User: The target is the chloroplast ATP synthase epsilon chain.

Target sequence: MTLNLCVLTPNRIVWDSEVKEIILSTNSGQIGVLANHAPIATAVDIGILKIRLANQWLTMALMGGFARIGNNEITILVNDAEKNSDIDPQEAQQTLEIAEANLRKAEGKRQTIEANLALRRARTRVEALNTI

Starting binder sequence: QISHLEILEEFYEILKDFSADELFYLFINNGMEDTLEKLLKFFIKKDKKNRKKYKRLLKRLRRRRRRGGGEEEEEEEEEQ

Modelled complex:
């Protein structure tokens, strides 16, 4: 039994290969996906995607989007995604500090919503570095 | 291996059955305004039958982005 994972942003393919399992953060909680999982379509939270290969786990930071699962295929469509190996630790920490400052300075409903989204994304990138 | 156009086609195949309101809320709530704009430009070219729906949604999105997003409460005259 094989399970094919494809992770896409609007501009590029981030991942496209066979995998053994994924753990995906959805708006209703984390789900684990193995071969022969029932069909679903779901929103994908800003959070961590874990991918199991034959003998190791890999981690990606996902910036929110959608997933379709079925017929042993997983297609994940996200605003952006970064493998933990591609995340620059210094830049990720600097981005987190900027996001924290922007939240403190946010005024009104729109700025606060945007600042919270940016903070969630920045925290997730740092979390991906720590989840090896 | 997969071209930019093929990526946009995958997005279309997943999202084509969503209503305009569903698309708007799902993308806005996930902070994906830039992505929605790119997709709508493609959907307008791709789907002649739903072109009016996507053009209207794109106009709504651009108005929201230009005005800061907080002032758009009234519905447009779209029920005709």
């Amino acid at each position: 039994m094989t399970l094919n994972l494809c992770v896409l942003t609007p501009n590029r393919i981030v991942w496209d290969s066979e995998v053994k399992e994924i753990i995906l953060s959805t708006n209703s909680g984390q789900i684990g996906v193995l071969a022969n999982h029932a069909p679903i379509a779901t929103a994908v939270d800003i959070g961590i995607l874990k991918i199991r290969l034959a003998n190791q786990w890999l981690t990606m930071a996902l910036m929110g989007g959608f997933a379709r699962i079925g017929n042993n295929e997983i297609t994940i469509l996200v605003n952006d995604a970064e493998k933990n190996s591609d995340i620059d630790p210094q830049e990720a920490q600097q981005t987190l500090e900027i996001a924290e400052a922007n939240l403190r300075k946010a005024e009104g409903k729109r700025q606060t919503i945007e600042a919270n989204l940016a903070l969630r994304r920045a925290r997730t990138r740092v979390e991906a570095l720590n989840t090896i | 291996q997969i071209s930019h156009l093929e990526i946009l086609e995958e997005f279309y195949e997943i999202l084509k059955d969503f209503s305009a309101d569903e698309l708007f809320y799902l993308f806005i709530n996930n902070g994906m305004e830039d992505t929605l704009e790119k997709l709508l430009k493609f959907f307008i070219k791709k789907d002649k039958k739903n072109r009016k729906k996507y053009k209207r949604l794109l106009k709504r999105l651009r108005r929201r982005r230009r005005r800061g997003g907080g002032e758009e409460e009234e519905e447009e005259e779209e029920e005709q």

Expert: All structures and binding outcomes discussed here are computed predictions, not measurements.

User: What happens when the binder changes Glu10 to Ile and Thr35 to Met?

Expert: The pair is predicted to be tolerated, without displacing the parent sequence. In the first helix, Ile10 still touches target Leu8 but cannot keep the salt bridge to target Arg68. In the third, Met35 stays against target Pro10 and trades a hydrogen bond with Asn79 for contact with Val78. Added packing may offset the polar losses.

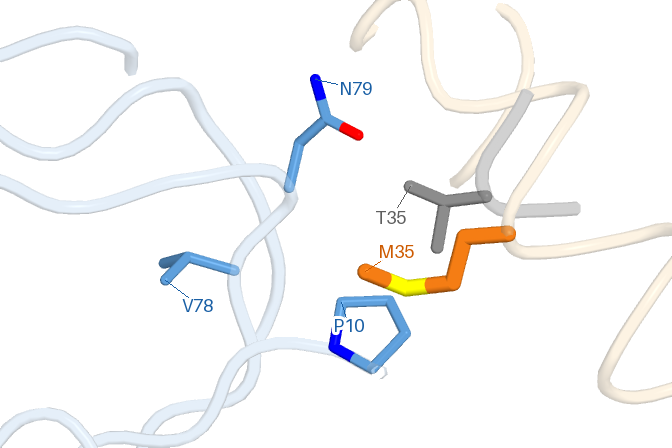
Thr35 to Met beside target Pro10, Val78 and Asn79, with the old side chain gray, the new one orange and target residues blue. The close-ups each come from a single predicted structure, whose polar contacts are dashed; the text goes by what most predictions agree on, which may be fewer bonds.

User: What about Glu13 to Leu?

Expert: Predicted binding is about the same, so the parent sequence stays. Glu13 has no stable target contact, while Leu13 hydrogen bonds to target Arg68 through its backbone, which requires no particular side chain.

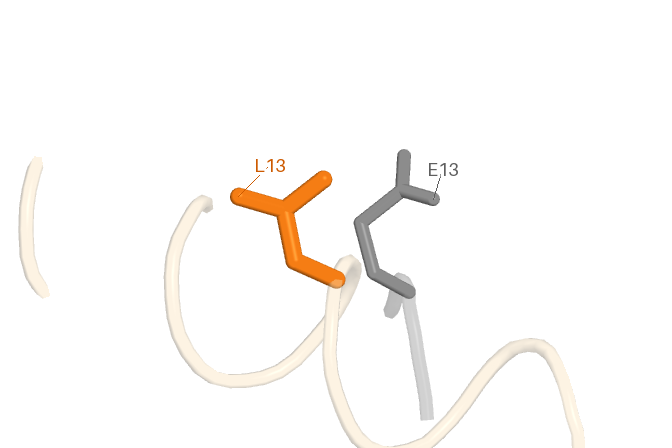
Glu13 to Leu, with no target residue near enough to show.

User: And Glu10 to Ile with Lys38 to Glu?

Expert: The predicted effect is neutral, and neither is kept. The salt bridge to target Arg68 again disappears, and Glu38 loses the lysine's faint contact with target Asn11. Neither interaction seems essential here.

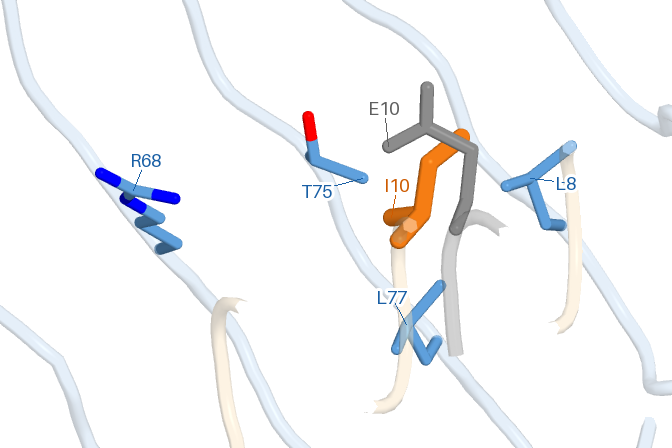
Glu10 to Ile near target Leu8, Arg68, Thr75 and Leu77.

User: How does Arg65 to Gln fare?

Expert: It is predicted to be tolerated and is not retained. Neither side chain at this fourth-helix position holds a target contact, which may be why the charge matters little.

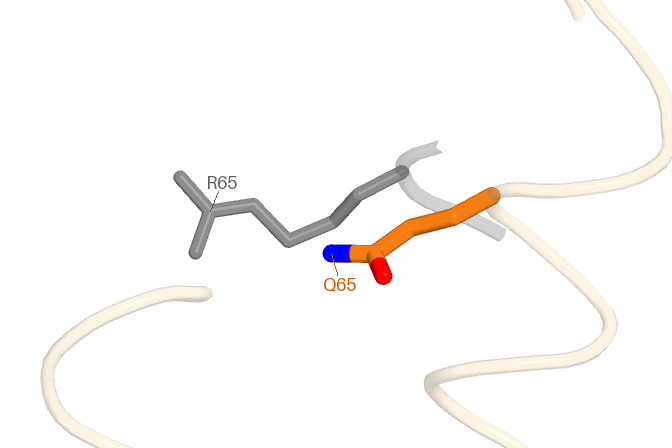
Arg65 to Gln, with no target residue within drawing range.

User: What do Gln1 to Glu and Leu8 to Met do?

Expert: They leave predicted binding essentially unchanged, and the parent sequence stands. The binder's first residue stays free of the target, and Met8 gives up only the leucine's glancing contact with target Pro10.

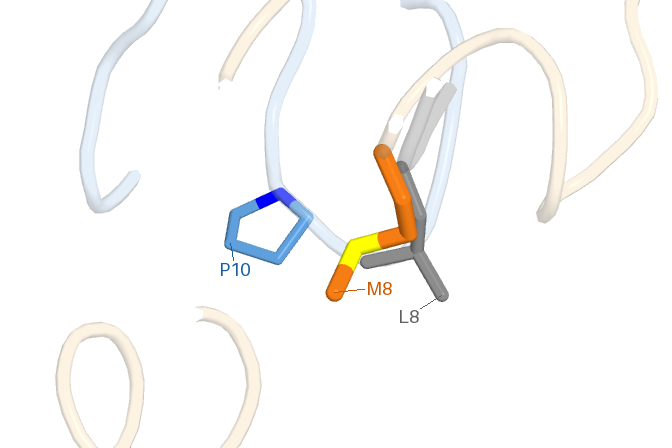
Leu8 to Met near target Pro10.

User: And Asn29 to Thr?

Expert: The design is predicted to bind about as well and is set aside. Both small polar residues, in the binder's second helix, merely graze target Leu117.

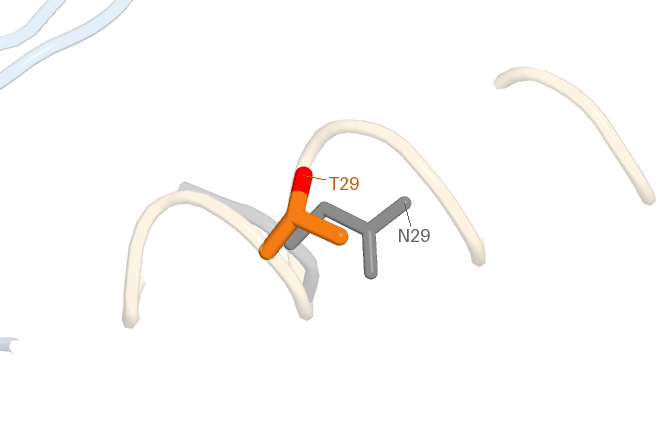
Asn29 to Thr, with no target residue close enough to appear.

User: What about Gln1 to Glu with Gly68 to Ser?

Expert: These are predicted to be tolerated, and are not carried forward. Glu1 again has no partner. Ser68, in the fourth helix, loses the glycine's backbone hydrogen bond to target Arg110, so that bond appears dispensable.

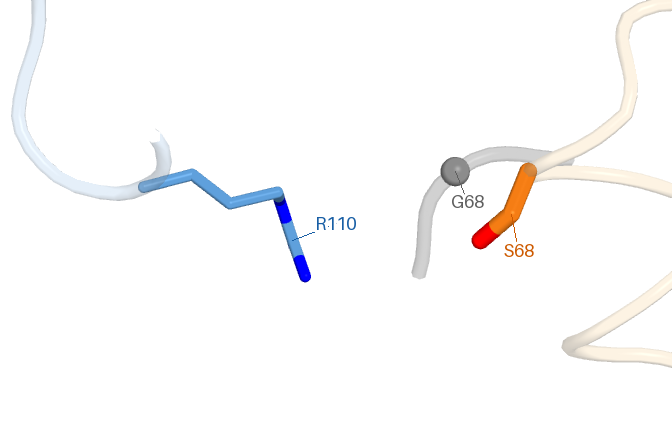
Gly68 to Ser near target Arg110.

User: And Ile2 to Leu with Gly68 to Glu?

Expert: The predicted effect is neutral, leaving the parent sequence in place. Leu2, in the opening loop, keeps contact with target Ile13 and adds Leu8. Glu68 replaces the backbone bond to target Arg110 with packing and a salt bridge, but nearby target Glu114 may repel it enough to cancel the benefit.

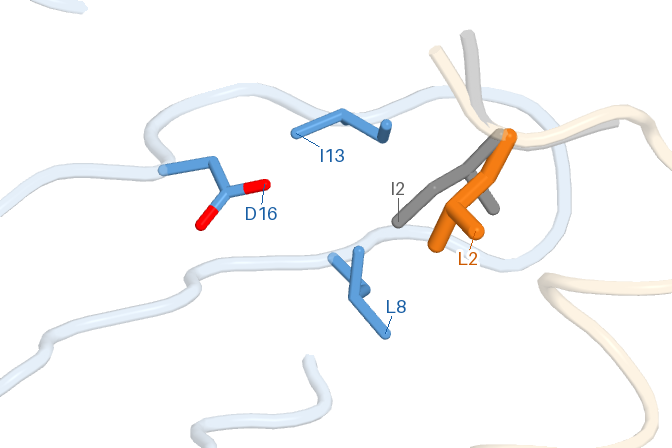
Ile2 to Leu beside target Leu8, Ile13 and Asp16.

User: What does Phe11 to Trp do?

Expert: It is predicted to improve binding, and this design becomes the parent sequence. Phe11, in the first helix, rests on target Thr9, Pro10 and Leu77. Tryptophan keeps these, reaches Val78 and hydrogen bonds to the backbone of Thr9. Its larger ring and NH donor probably suit a nonpolar patch with an available backbone carbonyl.

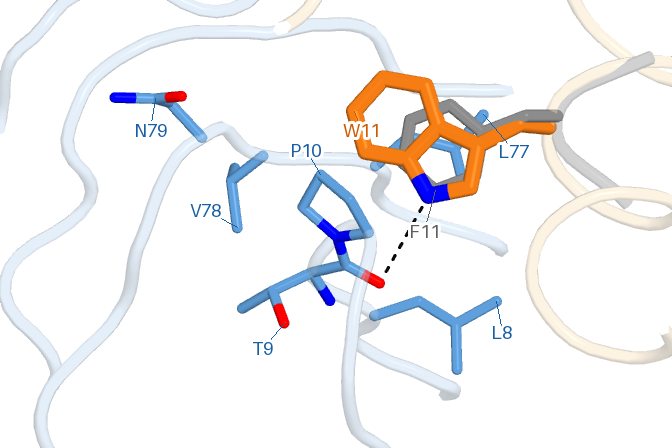
Phe11 to Trp among target Thr9, Pro10, Leu77 and Val78.

User: How about Ile2 to Met with Asn29 to Arg?

Expert: This design is predicted to bind far better, and both substitutions enter the parent sequence. Met2 lies against target Ile13 as isoleucine does. Where Asn29 only brushes target Leu117, the long, positive Arg29 forms a salt bridge with target Asp45, despite the like charge of target Arg120 nearby. That bridge is a plausible cause, though neither substitution is tested alone.

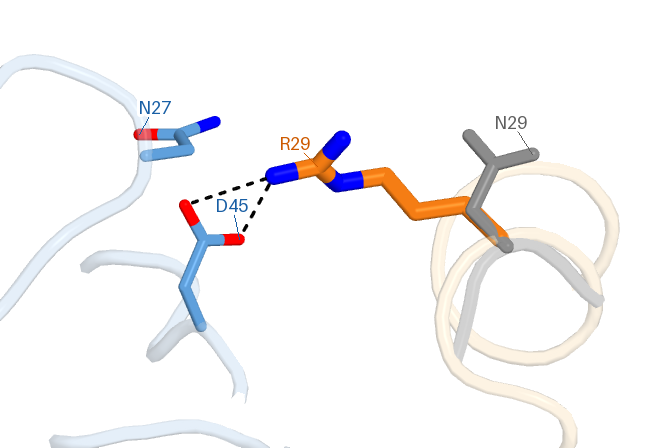
Asn29 to Arg near target Asn27 and Asp45.

User: And Phe27 to Leu?

Expert: The predicted effect is negative, so Phe27 stays. Both residues pack from the second helix onto target Phe66, so the contacts alone do not explain it. An aromatic ring may cover that phenylalanine more fully.

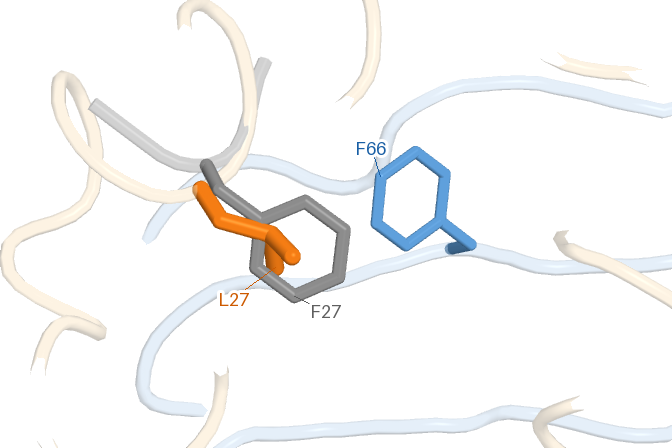
Phe27 to Leu beside target Phe66.

User: What about Glu10 to Asp?

Expert: It is predicted to impair binding and is dropped. In this parent sequence Glu10 simply packs on target Leu8, and so does aspartate, leaving the cause unclear. Aspartate's weaker tendency to form helices could contribute.

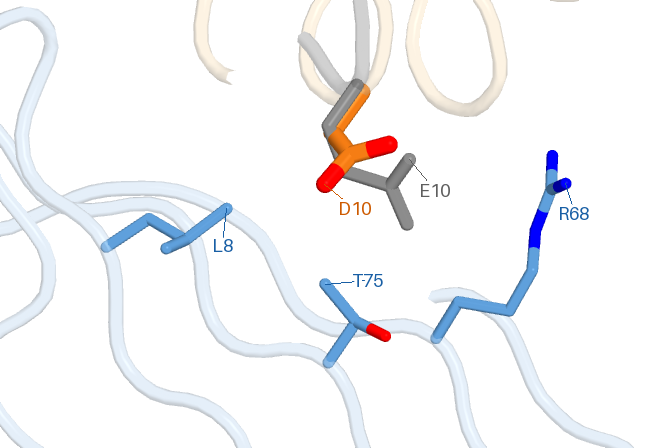
Glu10 to Asp near target Leu8, Arg68 and Thr75.

User: What happens with Ile7 to Gln and Leu15 to Pro?

Expert: They are predicted to be highly damaging, and neither is kept. Gln7 leaves target Pro10, touching Leu8, Arg12 and Ile13 and hydrogen bonding to the Arg12 backbone. Pro15 loses the leucine's contact with target Phe66, and binder Trp11 loses its hydrogen bond. Proline may distort the first helix, although the glutamine could share responsibility.

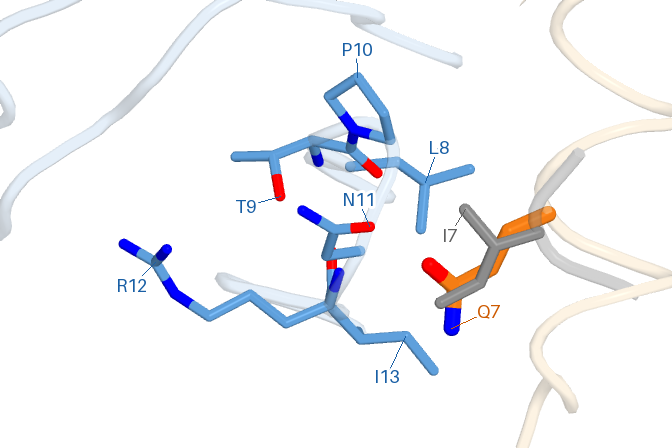
Ile7 to Gln near target Leu8, Pro10, Arg12 and Ile13.

User: And Glu13 to Phe with Arg29 to Glu?

Expert: The design is predicted to bind worse, so the parent sequence stands. Position 13 only skims target Arg68 either way. Glu29 forfeits the salt bridge to target Asp45 and just grazes Leu117 and Arg120. Charge reversal near an aspartate is the likelier cause, but it is not isolated.

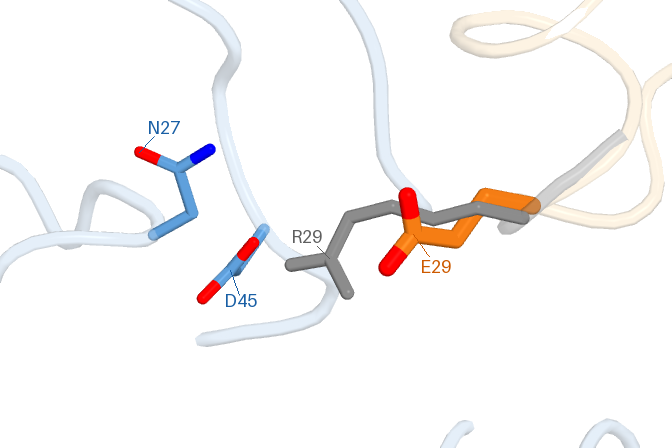
Arg29 to Glu near target Asn27 and Asp45.

User: How do Trp11 to Arg and Leu26 to Phe fare?

Expert: The predicted effect is strongly negative, and both are discarded. In the parent sequence, Trp11 covers the target patch around Pro10 and Leu77, while Leu26 meets target Ala43 and Phe66. The variant has no reliably modelled binding position, so its contacts are unknown. A charge on the nonpolar patch or extra bulk at position 26 could be responsible.

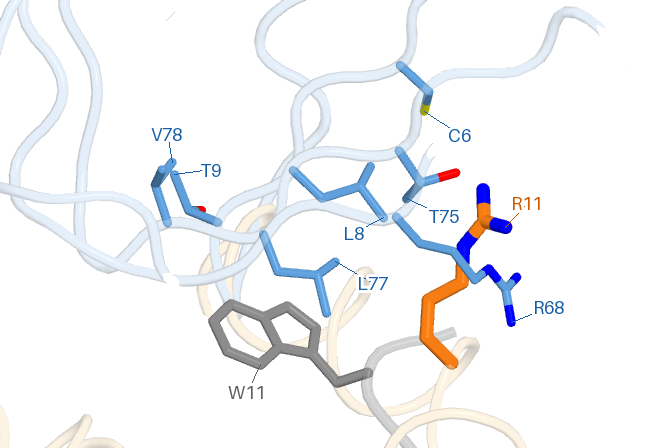
Trp11 to Arg, overlaid on the parent sequence's pose, near target Thr9, Leu77 and Val78.

User: What about Gly31 to Lys with Gly68 to Ala?

Expert: Together they are predicted to impair binding severely and are not adopted. Gly31, in the loop after the second helix, makes a backbone hydrogen bond to target Arg121. Lys31 instead packs on target Glu114 and Leu117, forming a salt bridge with Glu114 but approaching positive Arg110. Ala68 loses the bond to target Arg110, and binder Arg29 and Met32 lose contacts too. Since other designs tolerate changes at position 68, I suspect the loop needs glycine's flexibility.

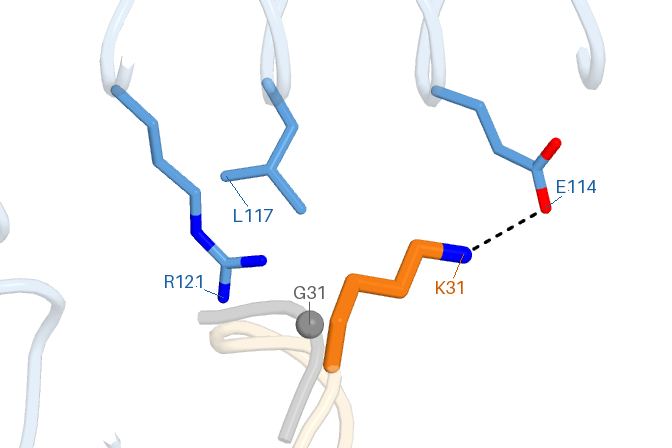
Gly31 to Lys near target Glu114, Leu117 and Arg121.

User: And Leu26 to Asn with Gly68 to Met?

Expert: The pair is predicted to be highly advantageous and joins the parent sequence. Asn26 keeps the leucine's contacts with target Ala43 and Phe66. Met68 retains the backbone bond to target Arg110 and adds packing against it. Elsewhere, binder Phe18 gains target Ala41 and Thr42, and binder Leu23 gains Phe66. The binder may settle more snugly, but the two contributions cannot be separated.

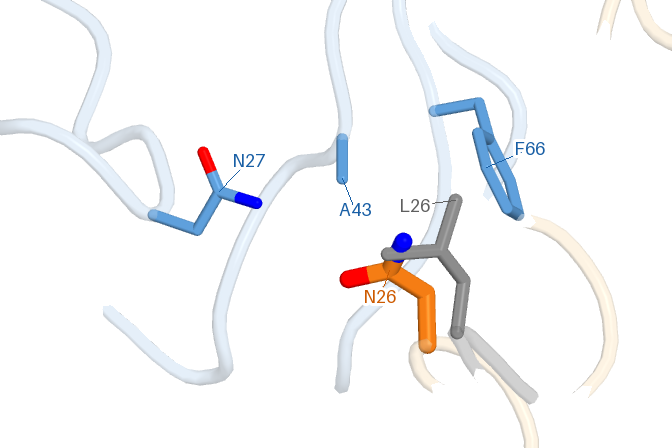
Leu26 to Asn near target Asn27, Ala43 and Phe66.

User: What do Asn30 to Tyr and Glu74 to Phe do?

Expert: They are predicted to impair binding, so the parent sequence stays. Asn30, in the second helix, hydrogen bonds to target Arg120 and the Ile46 backbone. Tyr30 exchanges these for bonds to target Asn27, Asp45 and the Val44 backbone, while binder Asn26 and Arg29 each lose a contact. Position 74 has no stable target contact either way. The bulky tyrosine may unsettle its neighbours despite its new bonds.

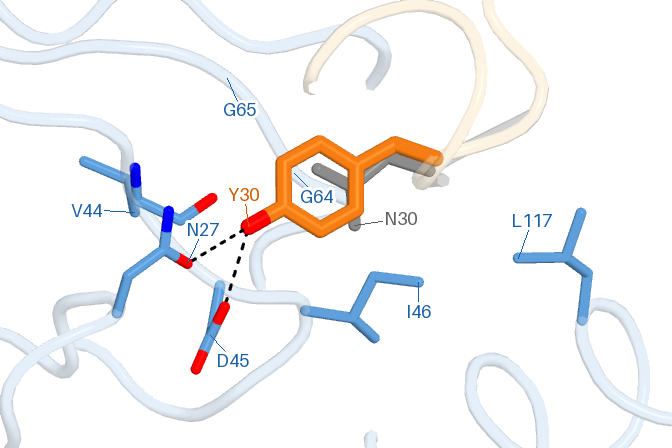
Asn30 to Tyr among target Asn27, Val44, Asp45 and Ile46.

User: Which design is best overall?

Expert: It combines Ile2 to Met, Phe11 to Trp, Leu26 to Asn, Asn29 to Arg and Gly68 to Met. It is predicted to bind far better than the start, with a confidently modelled interface.

Final binder sequence: QMSHLEILEEWYEILKDFSADELFYNFIRNGMEDTLEKLLKFFIKKDKKNRKKYKRLLKRLRRRRRRMGGEEEEEEEEEQ

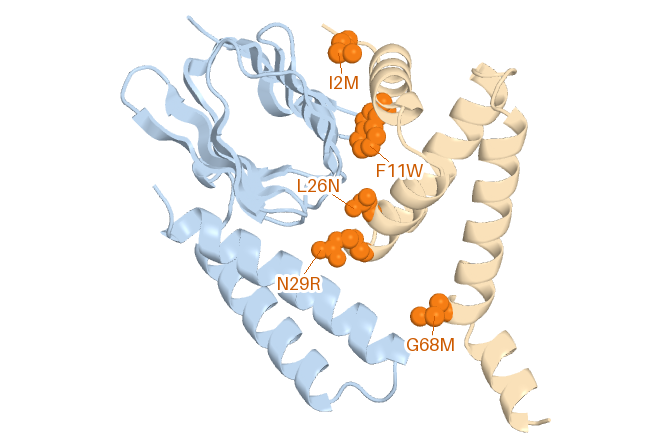
The final complex, with the target pale blue, the binder pale orange and side chains that differ from the start as orange spheres.

User: What does this target want from a binder?

Expert: The predictions favor nonpolar cover for the target's strands and adjoining loops. Binder Trp11, the only improvement isolated by a single substitution, supplies a large ring and a hydrogen bond donor, flanked by Ile7 and Ile14. Binder Leu15, Phe18, Leu23 and Phe27 surround target Phe66, with an aromatic preferred at position 27.

Beside this, they favor positive Arg29 facing target Asp45, compact polar residues at binder positions 26 and 30, and Gly31 by target Arg121. Methionines suit binder positions 2 and 68, against target Ile13 and Arg110.

They disfavor Asp10 and Leu27. From paired substitutions, and so less certainly, they also caution against proline in the first helix, charge at binder position 11, an acid at 29, and bulk at 26, 30 or 31.